Designing a minibinder against an archaeal exosome protein

The surface covered by this binder was a stretch of beta strands, edged by loops and a little helix, on an exosome protein from a Methanomassiliicoccales archaeon. Nonpolar side chains lay there among charged and polar ones. The binder, 78 residues long, met them mainly with its third and fourth helices and its C-terminal tail.

Target sequence: MSLHYLAFRTLVHATESEEKVFEVMRFVTSLEELSRTEVQGHHGNAIVILEGEIKKSREIDGFFNRMDREALEEIIKSLDQRVDENCHIYFRLDKQEAYQGRIVLAGHEDFIQVRGNVKSYPKRRDSAMGSIREYLDSFIKNH

Starting binder sequence: SEEERREIFRRFIKFIKEKKKRGDRIDRKEVRSILSGMGMDEEEWRIFDALFRALEKGKISLSQFREYLALLLGLDFV

Modelled complex:
Amino acid sequence: MSLHYLAFRTLVHATESEEKVFEVMRFVTSLEELSRTEVQGHHGNAIVILEGEIKKSREIDGFFNRMDREALEEIIKSLDQRVDENCHIYFRLDKQEAYQGRIVLAGHEDFIQVRGNVKSYPKRRDSAMGSIREYLDSFIKNH
Amino acid sequence: SEEERREIFRRFIKFIKEKKKRGDRIDRKEVRSILSGMGMDEEEWRIFDALFRALEKGKISLSQFREYLALLLGLDFV
Repeated sequence: MSLHYLAFRTLVHATESEEKVFEVMRFVTSLEELSRTEVQGHHGNAIVILEGEIKKSREIDGFFNRMDREALEEIIKSLDQRVDENCHIYFRLDKQEAYQGRIVLAGHEDFIQVRGNVKSYPKRRDSAMGSIREYLDSFIKNH
Repeated sequence: SEEERREIFRRFIKFIKEKKKRGDRIDRKEVRSILSGMGMDEEEWRIFDALFRALEKGKISLSQFREYLALLLGLDFV
């Protein structure tokens, strides 16, 4: 298991139902509860951020098992663009596809942001790249 | 480009950190000047204003502000 955690964030736009976005986030994360931050917008329009974090290896494995195969393959192919010097991996999930029960990468705006903290020995980007590639490859093999 | 947008974001966050460290008041004209090249539409500016006001009132931390602003702007967080 190559990740310490996955953190999920999304904005609830003024035109969206917060209840529906909440359910989408629960679907994606498998969490019962989420963190909610509300900031006051102009003319009574609240800006809501929903956040969740999963830390248990079974939950993290479960997320990648549910991810669409093509999305997972794309993450692996583009890892060089997704892993930073602090050993974090980033990707974005399509919120509209998540409404339909699919966990796929976002192509445009209206996304759920995901950040993972990669276990790395030593703690360097090149070690993290190898670790996360091996981990993600294991889910492709098990399709 | 996304790299240009990331550079503007980094400059803005650095500006905010330095102002807060010194206890200086933050001029909204300077904020708009730094972010002018970001290409934000009216909706994005409205959300930015709400986040910035929440930061000023201490309702969200600088760390939260940075993360939420990156989310608004569609930028990867570093």

All structures here were predicted, and every outcome rests on scoring their interfaces, so nothing was measured. A script chose the edits, making each mutant from the best design so far. Residues belong to the binder unless identified as the target's.

1. The first mutant changed aspartate 49 to glycine and leucine 71 to methionine. Asp49, in helix 3, had no consistent partner, while Leu71, in helix 4, rested on target Arg9, Thr10, Leu11 and Phe111. The pair came out about level with the starting design in the prediction and was not kept. Met71 held the same partners and added target Ile49, suggesting that a flexible nonpolar chain could stand in for leucine.

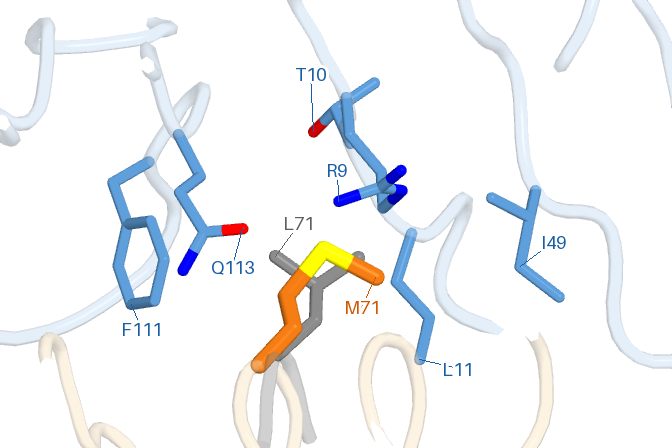
Leucine 71 to methionine, with the old side chain gray, the new one orange, and target residues including Arg9, Leu11 and Phe111 blue. Throughout, dashed lines are the polar contacts of just the one model drawn; the description keeps to bonds found in a majority of the models.

2. Isoleucine 60 to tyrosine altered a loop residue that grazed target Thr37 and Val39. By the score, little changed, and the starting design stayed. The ring settled against both residues, but Tyr68 lost its contacts with target Thr37, so gains and losses may have cancelled.

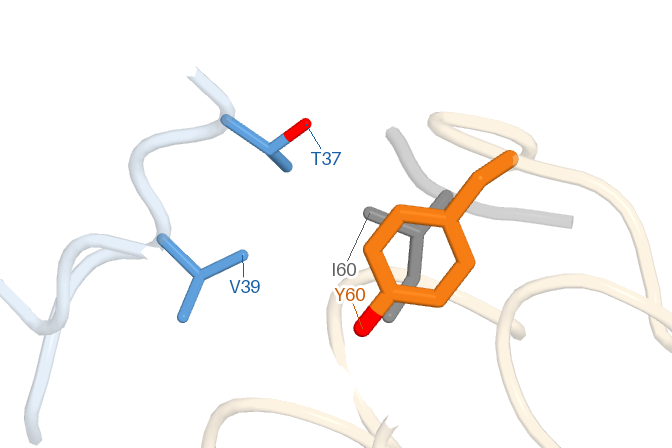
Isoleucine 60 to tyrosine, beside target Thr37 and Val39.

3. Aspartate 49 to glutamate came with alanine 54 to valine, both in helix 3. Of the old residues only Ala54 had a regular partner, target Val39. This mutant underperformed in silico and was dropped. Val54 still met that valine, and Glu49 found no lasting contact. A branched side chain may have been too bulky where the helix approached the target, although neither edit was tested alone.

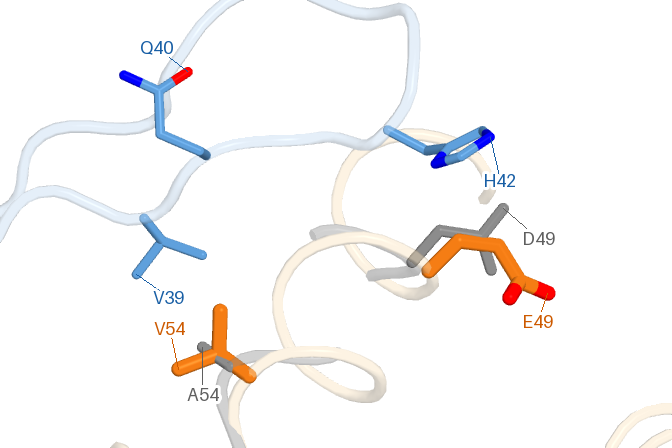
Alanine 54 to valine and aspartate 49 to glutamate, with target Val39, Gln40 and His42.

4. Alanine 54 to glycine removed the methyl group that lay against target Val39. The mutant came out ahead in the prediction and became the best design so far. Gly54 hardly reached the valine, but Ala50 now met target Ile47, and Arg53 traded a hydrogen bond to target His42 for one to the backbone of target Gly41. Leu75 lost a backbone hydrogen bond to target Gln113. Glycine usually costs a helix some stability, but here the freed space probably let helix 3 sit more snugly.

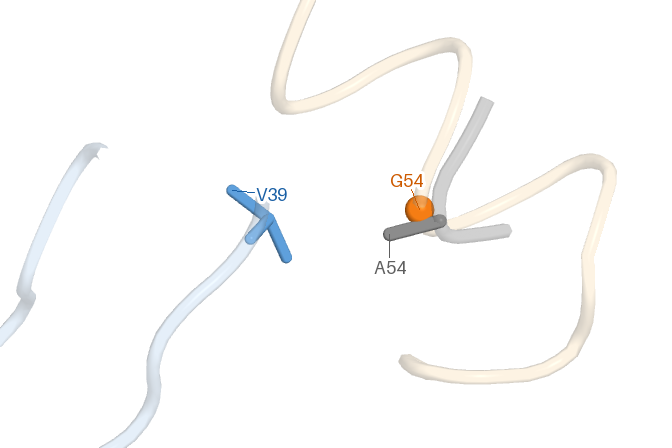
Alanine 54 to glycine, opposite target Val39.

5. Glutamate 43 to threonine and isoleucine 47 to leucine also fell in helix 3. Glu43 had brushed target His13, and the binder's Ile47 had leaned on the target's Ile47. The result was roughly a tie in silico, and neither edit was retained. Leu47 preserved the nonpolar contact, as might be expected of an isomer, while Thr43 had no regular partner.

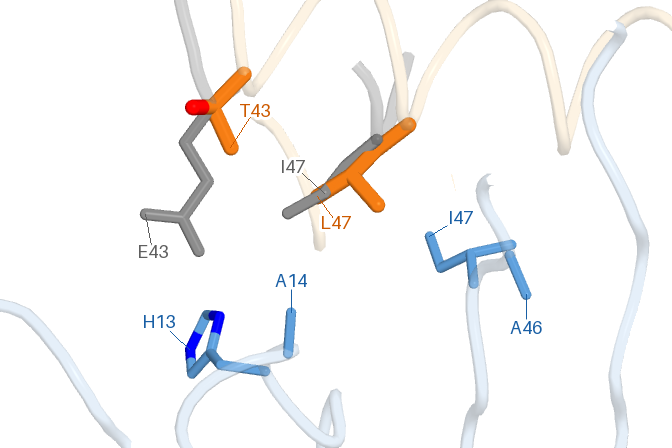
Isoleucine 47 to leucine and glutamate 43 to threonine, near target His13 and Ile47.

6. Glycine 74 to glutamine put a side chain at the start of the tail, where the backbone was hydrogen-bonded to target Arg92. Superior by the score, this mutant became the best design so far. Gln74 kept that bond and lay against target Phe111, while Phe77 gained contacts with target Arg82 and Val83. The benefit plausibly came from covering more surface, and perhaps from making the tail less flexible.

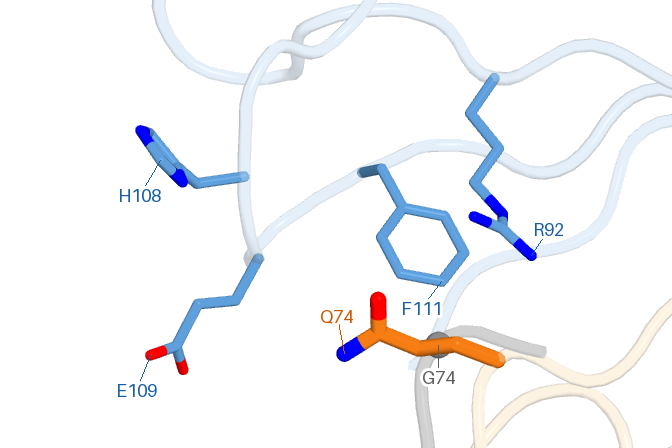
Glycine 74 to glutamine, with target Arg92, His108, Glu109 and Phe111.

7. Phenylalanine 77 to arginine replaced a tail ring that touched target Arg82, Val83, Asp84 and Tyr90. The prediction put the mutant about even with the best design so far, so Phe77 stayed. Arg77 still reached target Asp84 and Tyr90 and formed a hydrogen bond to the backbone of target Gln81, which may have offset the loss of the ring.

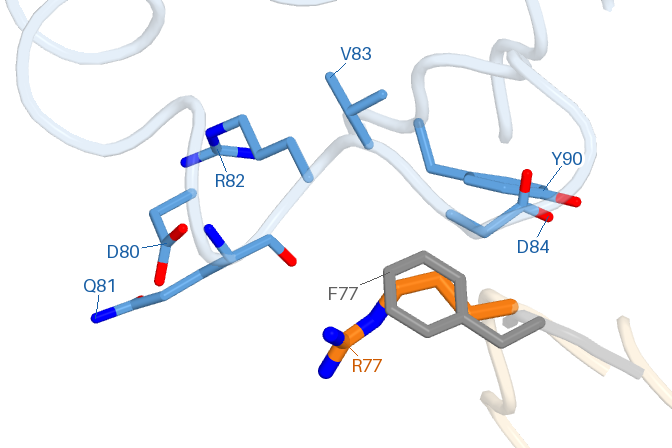
Phenylalanine 77 to arginine, near target Gln81, Asp84 and Tyr90.

8. Leucine 71 to arginine changed the helix 4 residue seated among target Arg9, Thr10, Leu11, Phe111 and Gln113. The mutant came out far behind in the prediction and was discarded. It could not be placed reliably on the target, so its contacts are unknown. A likely cause was the cost of burying a positive charge in a partly nonpolar site next to target Arg9.

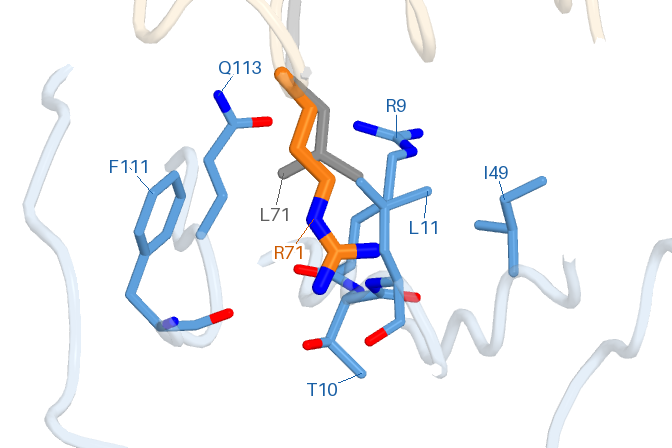
Leucine 71 to arginine, overlaid on the earlier design's pose, with target Arg9, Leu11 and Phe111.

9. Leucine 51 to phenylalanine was paired with tyrosine 68 to alanine. Leu51, in helix 3, only skimmed target Val39 and Ile49. Tyr68, in helix 4, lay across target Arg9, Thr37, Ile49 and Glu51, hydrogen-bonding to the threonine and glutamate. The mutant was far inferior by the score and was set aside. Phe51 engaged target Leu11, Val39, Ile47 and Ile49, but Ala68 kept just a glancing contact with target Ile49. Losing the tyrosine's ring and hydroxyl probably outweighed anything gained.

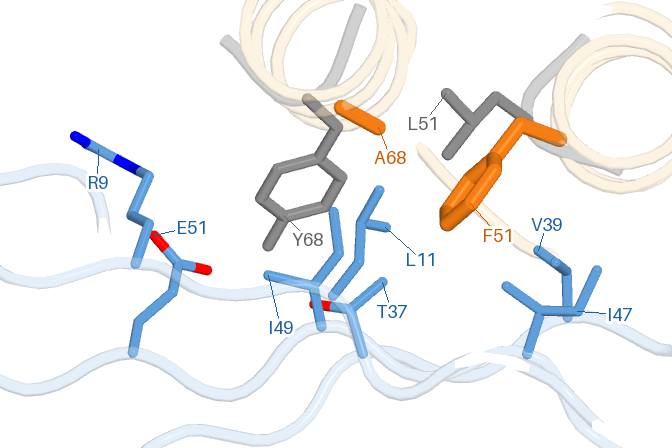
Tyrosine 68 to alanine and leucine 51 to phenylalanine, with target Leu11, Thr37, Val39, Ile49 and Glu51.

10. Lysine 59 to arginine exchanged positive side chains at a loop position in light contact with target Glu38 and Val39. It made no clear difference in silico and was not adopted. Arg59 merely brushed the glutamate, apparently too loosely for the choice to matter.

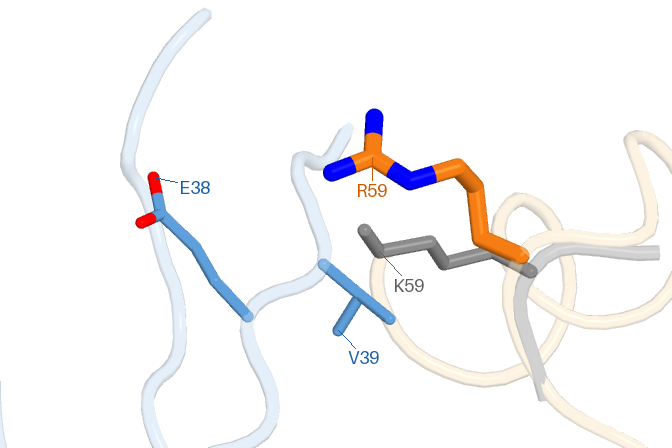
Lysine 59 to arginine, beside target Glu38 and Val39.

11. Aspartate 76 to asparagine and phenylalanine 77 to tyrosine altered the tail. Asp76 had touched target Tyr90 and formed a salt bridge with target Arg92, while Phe77 had covered target Arg82, Val83, Asp84 and Tyr90. The mutant came out behind in the prediction, and both edits were dropped. Asn76 made only a hydrogen bond to target Arg92, and Tyr77 retained just target Asp84 and Tyr90. The missing charge was a plausible cause, though the two effects could not be separated.

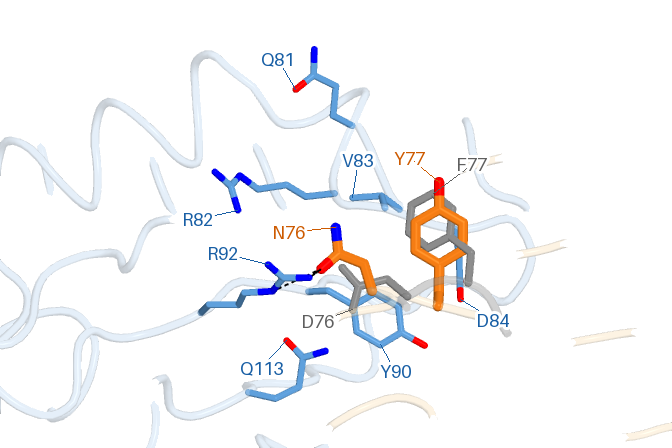
Phenylalanine 77 to tyrosine and aspartate 76 to asparagine, near target Asp84, Tyr90 and Arg92.

12. Isoleucine 60 to tyrosine returned, now with leucine 72 to phenylalanine in helix 4. Ile60 had rested against target Val39, and Leu72 against target Leu11. The combination underperformed by a wide margin in silico and was rejected. Tyr60 had no stable partner, Phe72 scarcely reached target Leu11 and Ile47, and Asp49, Ala50 and Tyr68 lost contacts. Since Tyr60 had been tolerated in the starting design, the bulkier Phe72, or the two rings together, may have shifted the helices.

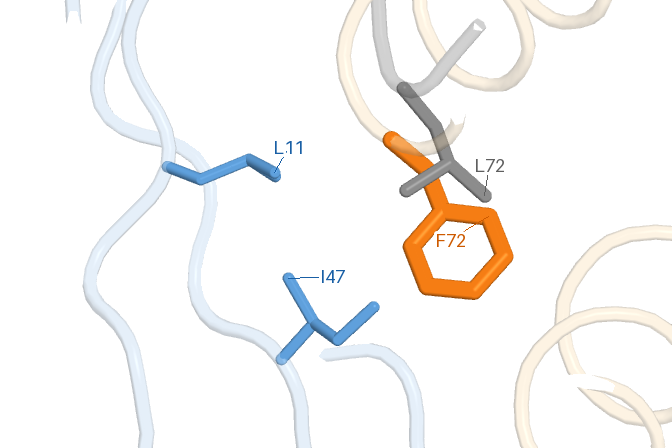
Leucine 72 to phenylalanine, with target Leu11 and Ile47.

13. Aspartate 76 to arginine reversed the charge of the tail residue that touched target Tyr90 and paired with target Arg92. By the score this mutant was inferior, so Asp76 remained. Arg76 left both partners and hydrogen-bonded to the backbone of target Gln81. Taken with the asparagine mutant, this suggested that a negative charge suited the spot beside target Arg92.

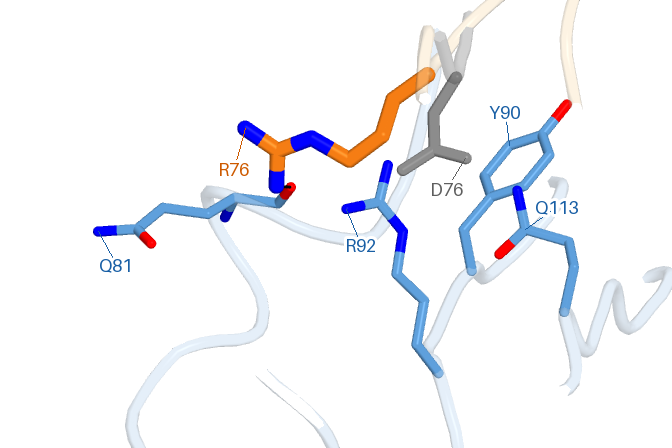
Aspartate 76 to arginine, with target Gln81, Tyr90, Arg92 and Gln113.

14. Leucine 69 to valine shortened a helix 4 residue that had no regular contact with the target. The mutant finished about level in the prediction and was not carried forward. Val69 likewise stayed off the interface, which probably explains the tolerance, although Asp49 and Ala50 lost contacts.

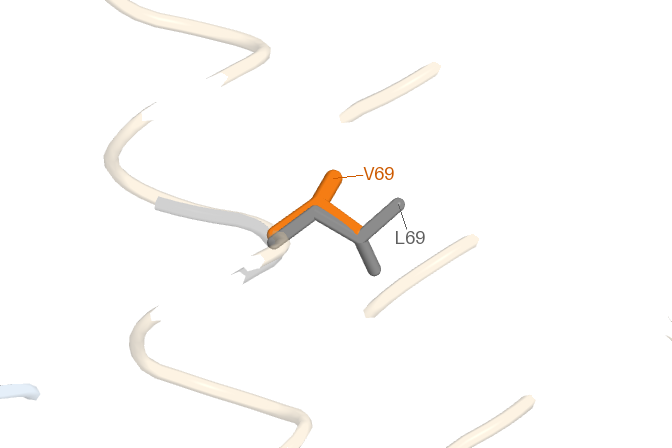
Leucine 69 to valine, with no target residue near enough to draw.

15. Glutamate 43 to tyrosine accompanied tyrosine 68 to leucine. Glu43 had grazed target His13, and Tyr68 had spanned target Arg9, Thr37, Ile49 and Glu51. The prediction placed this mutant far behind, and it was dropped. Tyr43 hydrogen-bonded to target His13 and the backbone of target Ala14. Leu68 touched target Arg9, Leu11 and Ile49 but lacked the tyrosine's hydrogen bonds, and Leu71 and Leu72 lost contacts. As with alanine, removing Tyr68 seemed the likelier cause, though neither mutant isolated it.

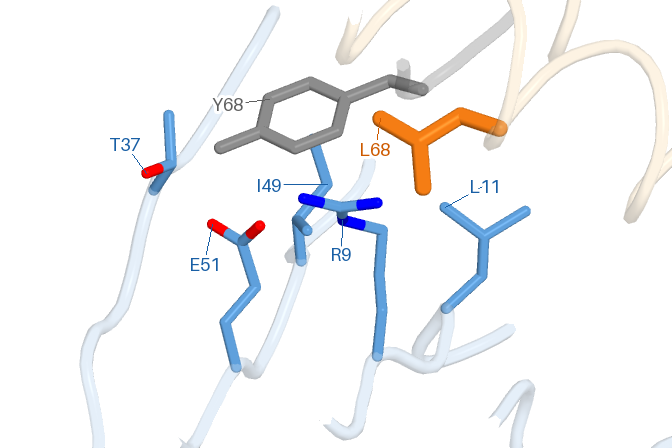
Tyrosine 68 to leucine, among target Arg9, Leu11, Thr37, Ile49 and Glu51.

16. Leucine 51 to phenylalanine was combined with leucine 71 to methionine. Leu51 had only skirted target Val39 and Ile49, whereas Leu71 sat against target Arg9, Thr10, Leu11, Phe111 and Gln113. The mutant outperformed the best design so far in silico, and both edits were kept. Phe51 pressed against target Leu11, Val39 and Ile49, and Met71 retained the leucine's partners, although Leu72 left target Leu11. Fuller coverage of the nonpolar patch by the ring was a reasonable explanation, but neither edit was tried alone, so the credit belongs to the pair.

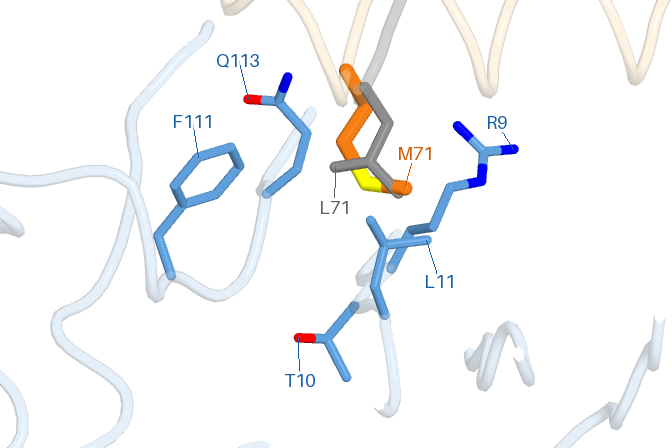
Leucine 71 to methionine, among target Arg9, Thr10, Leu11, Phe111 and Gln113.

17. Arginine 53 to threonine came with phenylalanine 77 to asparagine. From helix 3, Arg53 had hydrogen-bonded to the target backbone at Gln40 and Gly41 and leaned on target His42. Phe77 had covered target Arg82, Val83, Asp84 and Tyr90. The mutant was comparable by the score and was not adopted. Thr53 only grazed the arginine's partners, and Asn77 kept target Asp84 alone. The contacts do not explain why these losses cost so little.

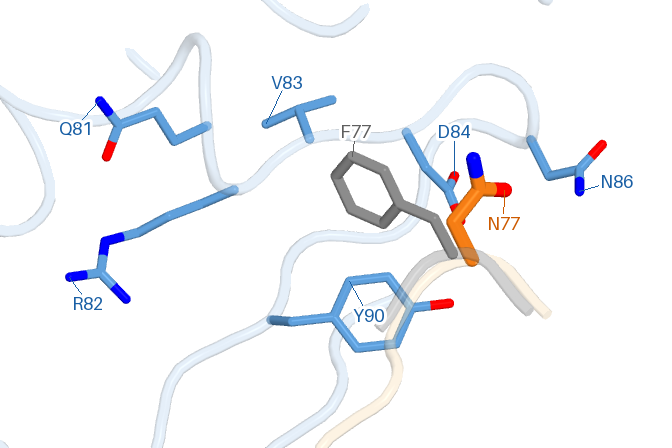
Phenylalanine 77 to asparagine, near target Arg82, Val83, Asp84 and Tyr90.

18. Leucine 75 to glutamine changed a tail residue in faint contact with target Arg92. The mutant underperformed in silico, and Leu75 stayed. Gln75 had no lasting partner, while Asp76 gained a hydrogen bond to target Gln113. These contacts leave the result unexplained; the leucine may have helped to position the tail.

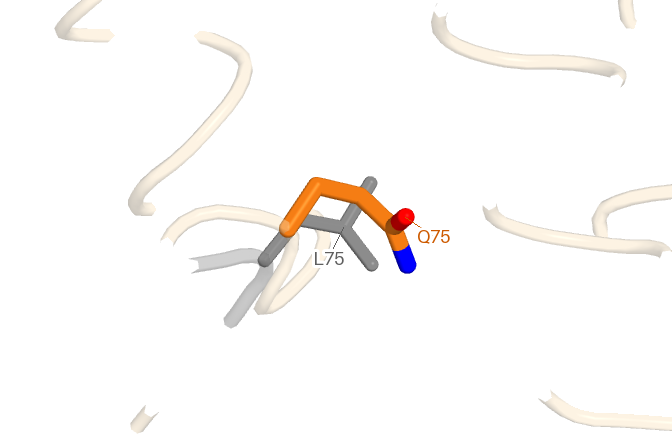
Leucine 75 to glutamine, with no target residue close enough to appear.

The best design overall was mutant 16, which came out far ahead of the start in the prediction and had a confidently modelled interface. It carried leucine 51 to phenylalanine, alanine 54 to glycine, leucine 71 to methionine and glycine 74 to glutamine.

Final binder sequence: SEEERREIFRRFIKFIKEKKKRGDRIDRKEVRSILSGMGMDEEEWRIFDAFFRGLEKGKISLSQFREYLAMLLQLDFV

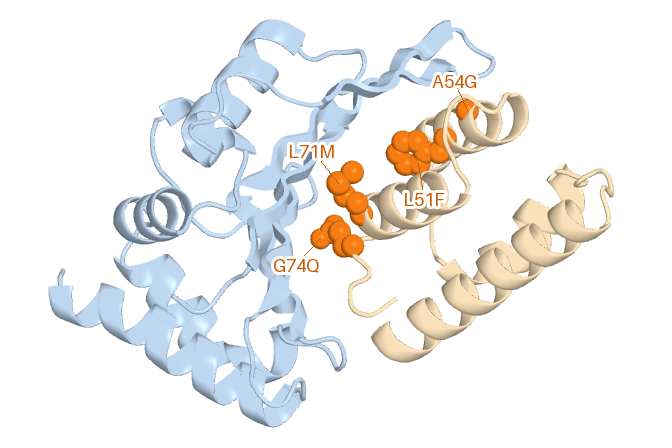
The whole final complex, with the target pale blue, the binder pale orange, and side chains that differ from the start as orange spheres.

Against this target, the predictions favored a binder that covered the nonpolar patch of target Leu11, Val39, Ile47 and Ile49. Helix 3 did so through its own Ile47, Ala50 and Phe51, and did best with glycine at position 54. On helix 4, the favored residues were tyrosine at 68, offering a broad ring and a hydroxyl for target Glu51, and methionine or leucine at 71, between target Arg9, Leu11 and Phe111. In the tail, predicted binding was best with glutamine at 74 against target Phe111, leucine at 75, and a negative charge at 76 for target Arg92. Positions 53, 59, 69 and 77 tolerated at least some substitution.

The predictions argued against arginine at 71 or 76 and glutamine at 75. With less certainty, because the edits came in pairs, they also disfavored replacing Tyr68, neutralizing Asp76, and adding bulk at 54 or 72.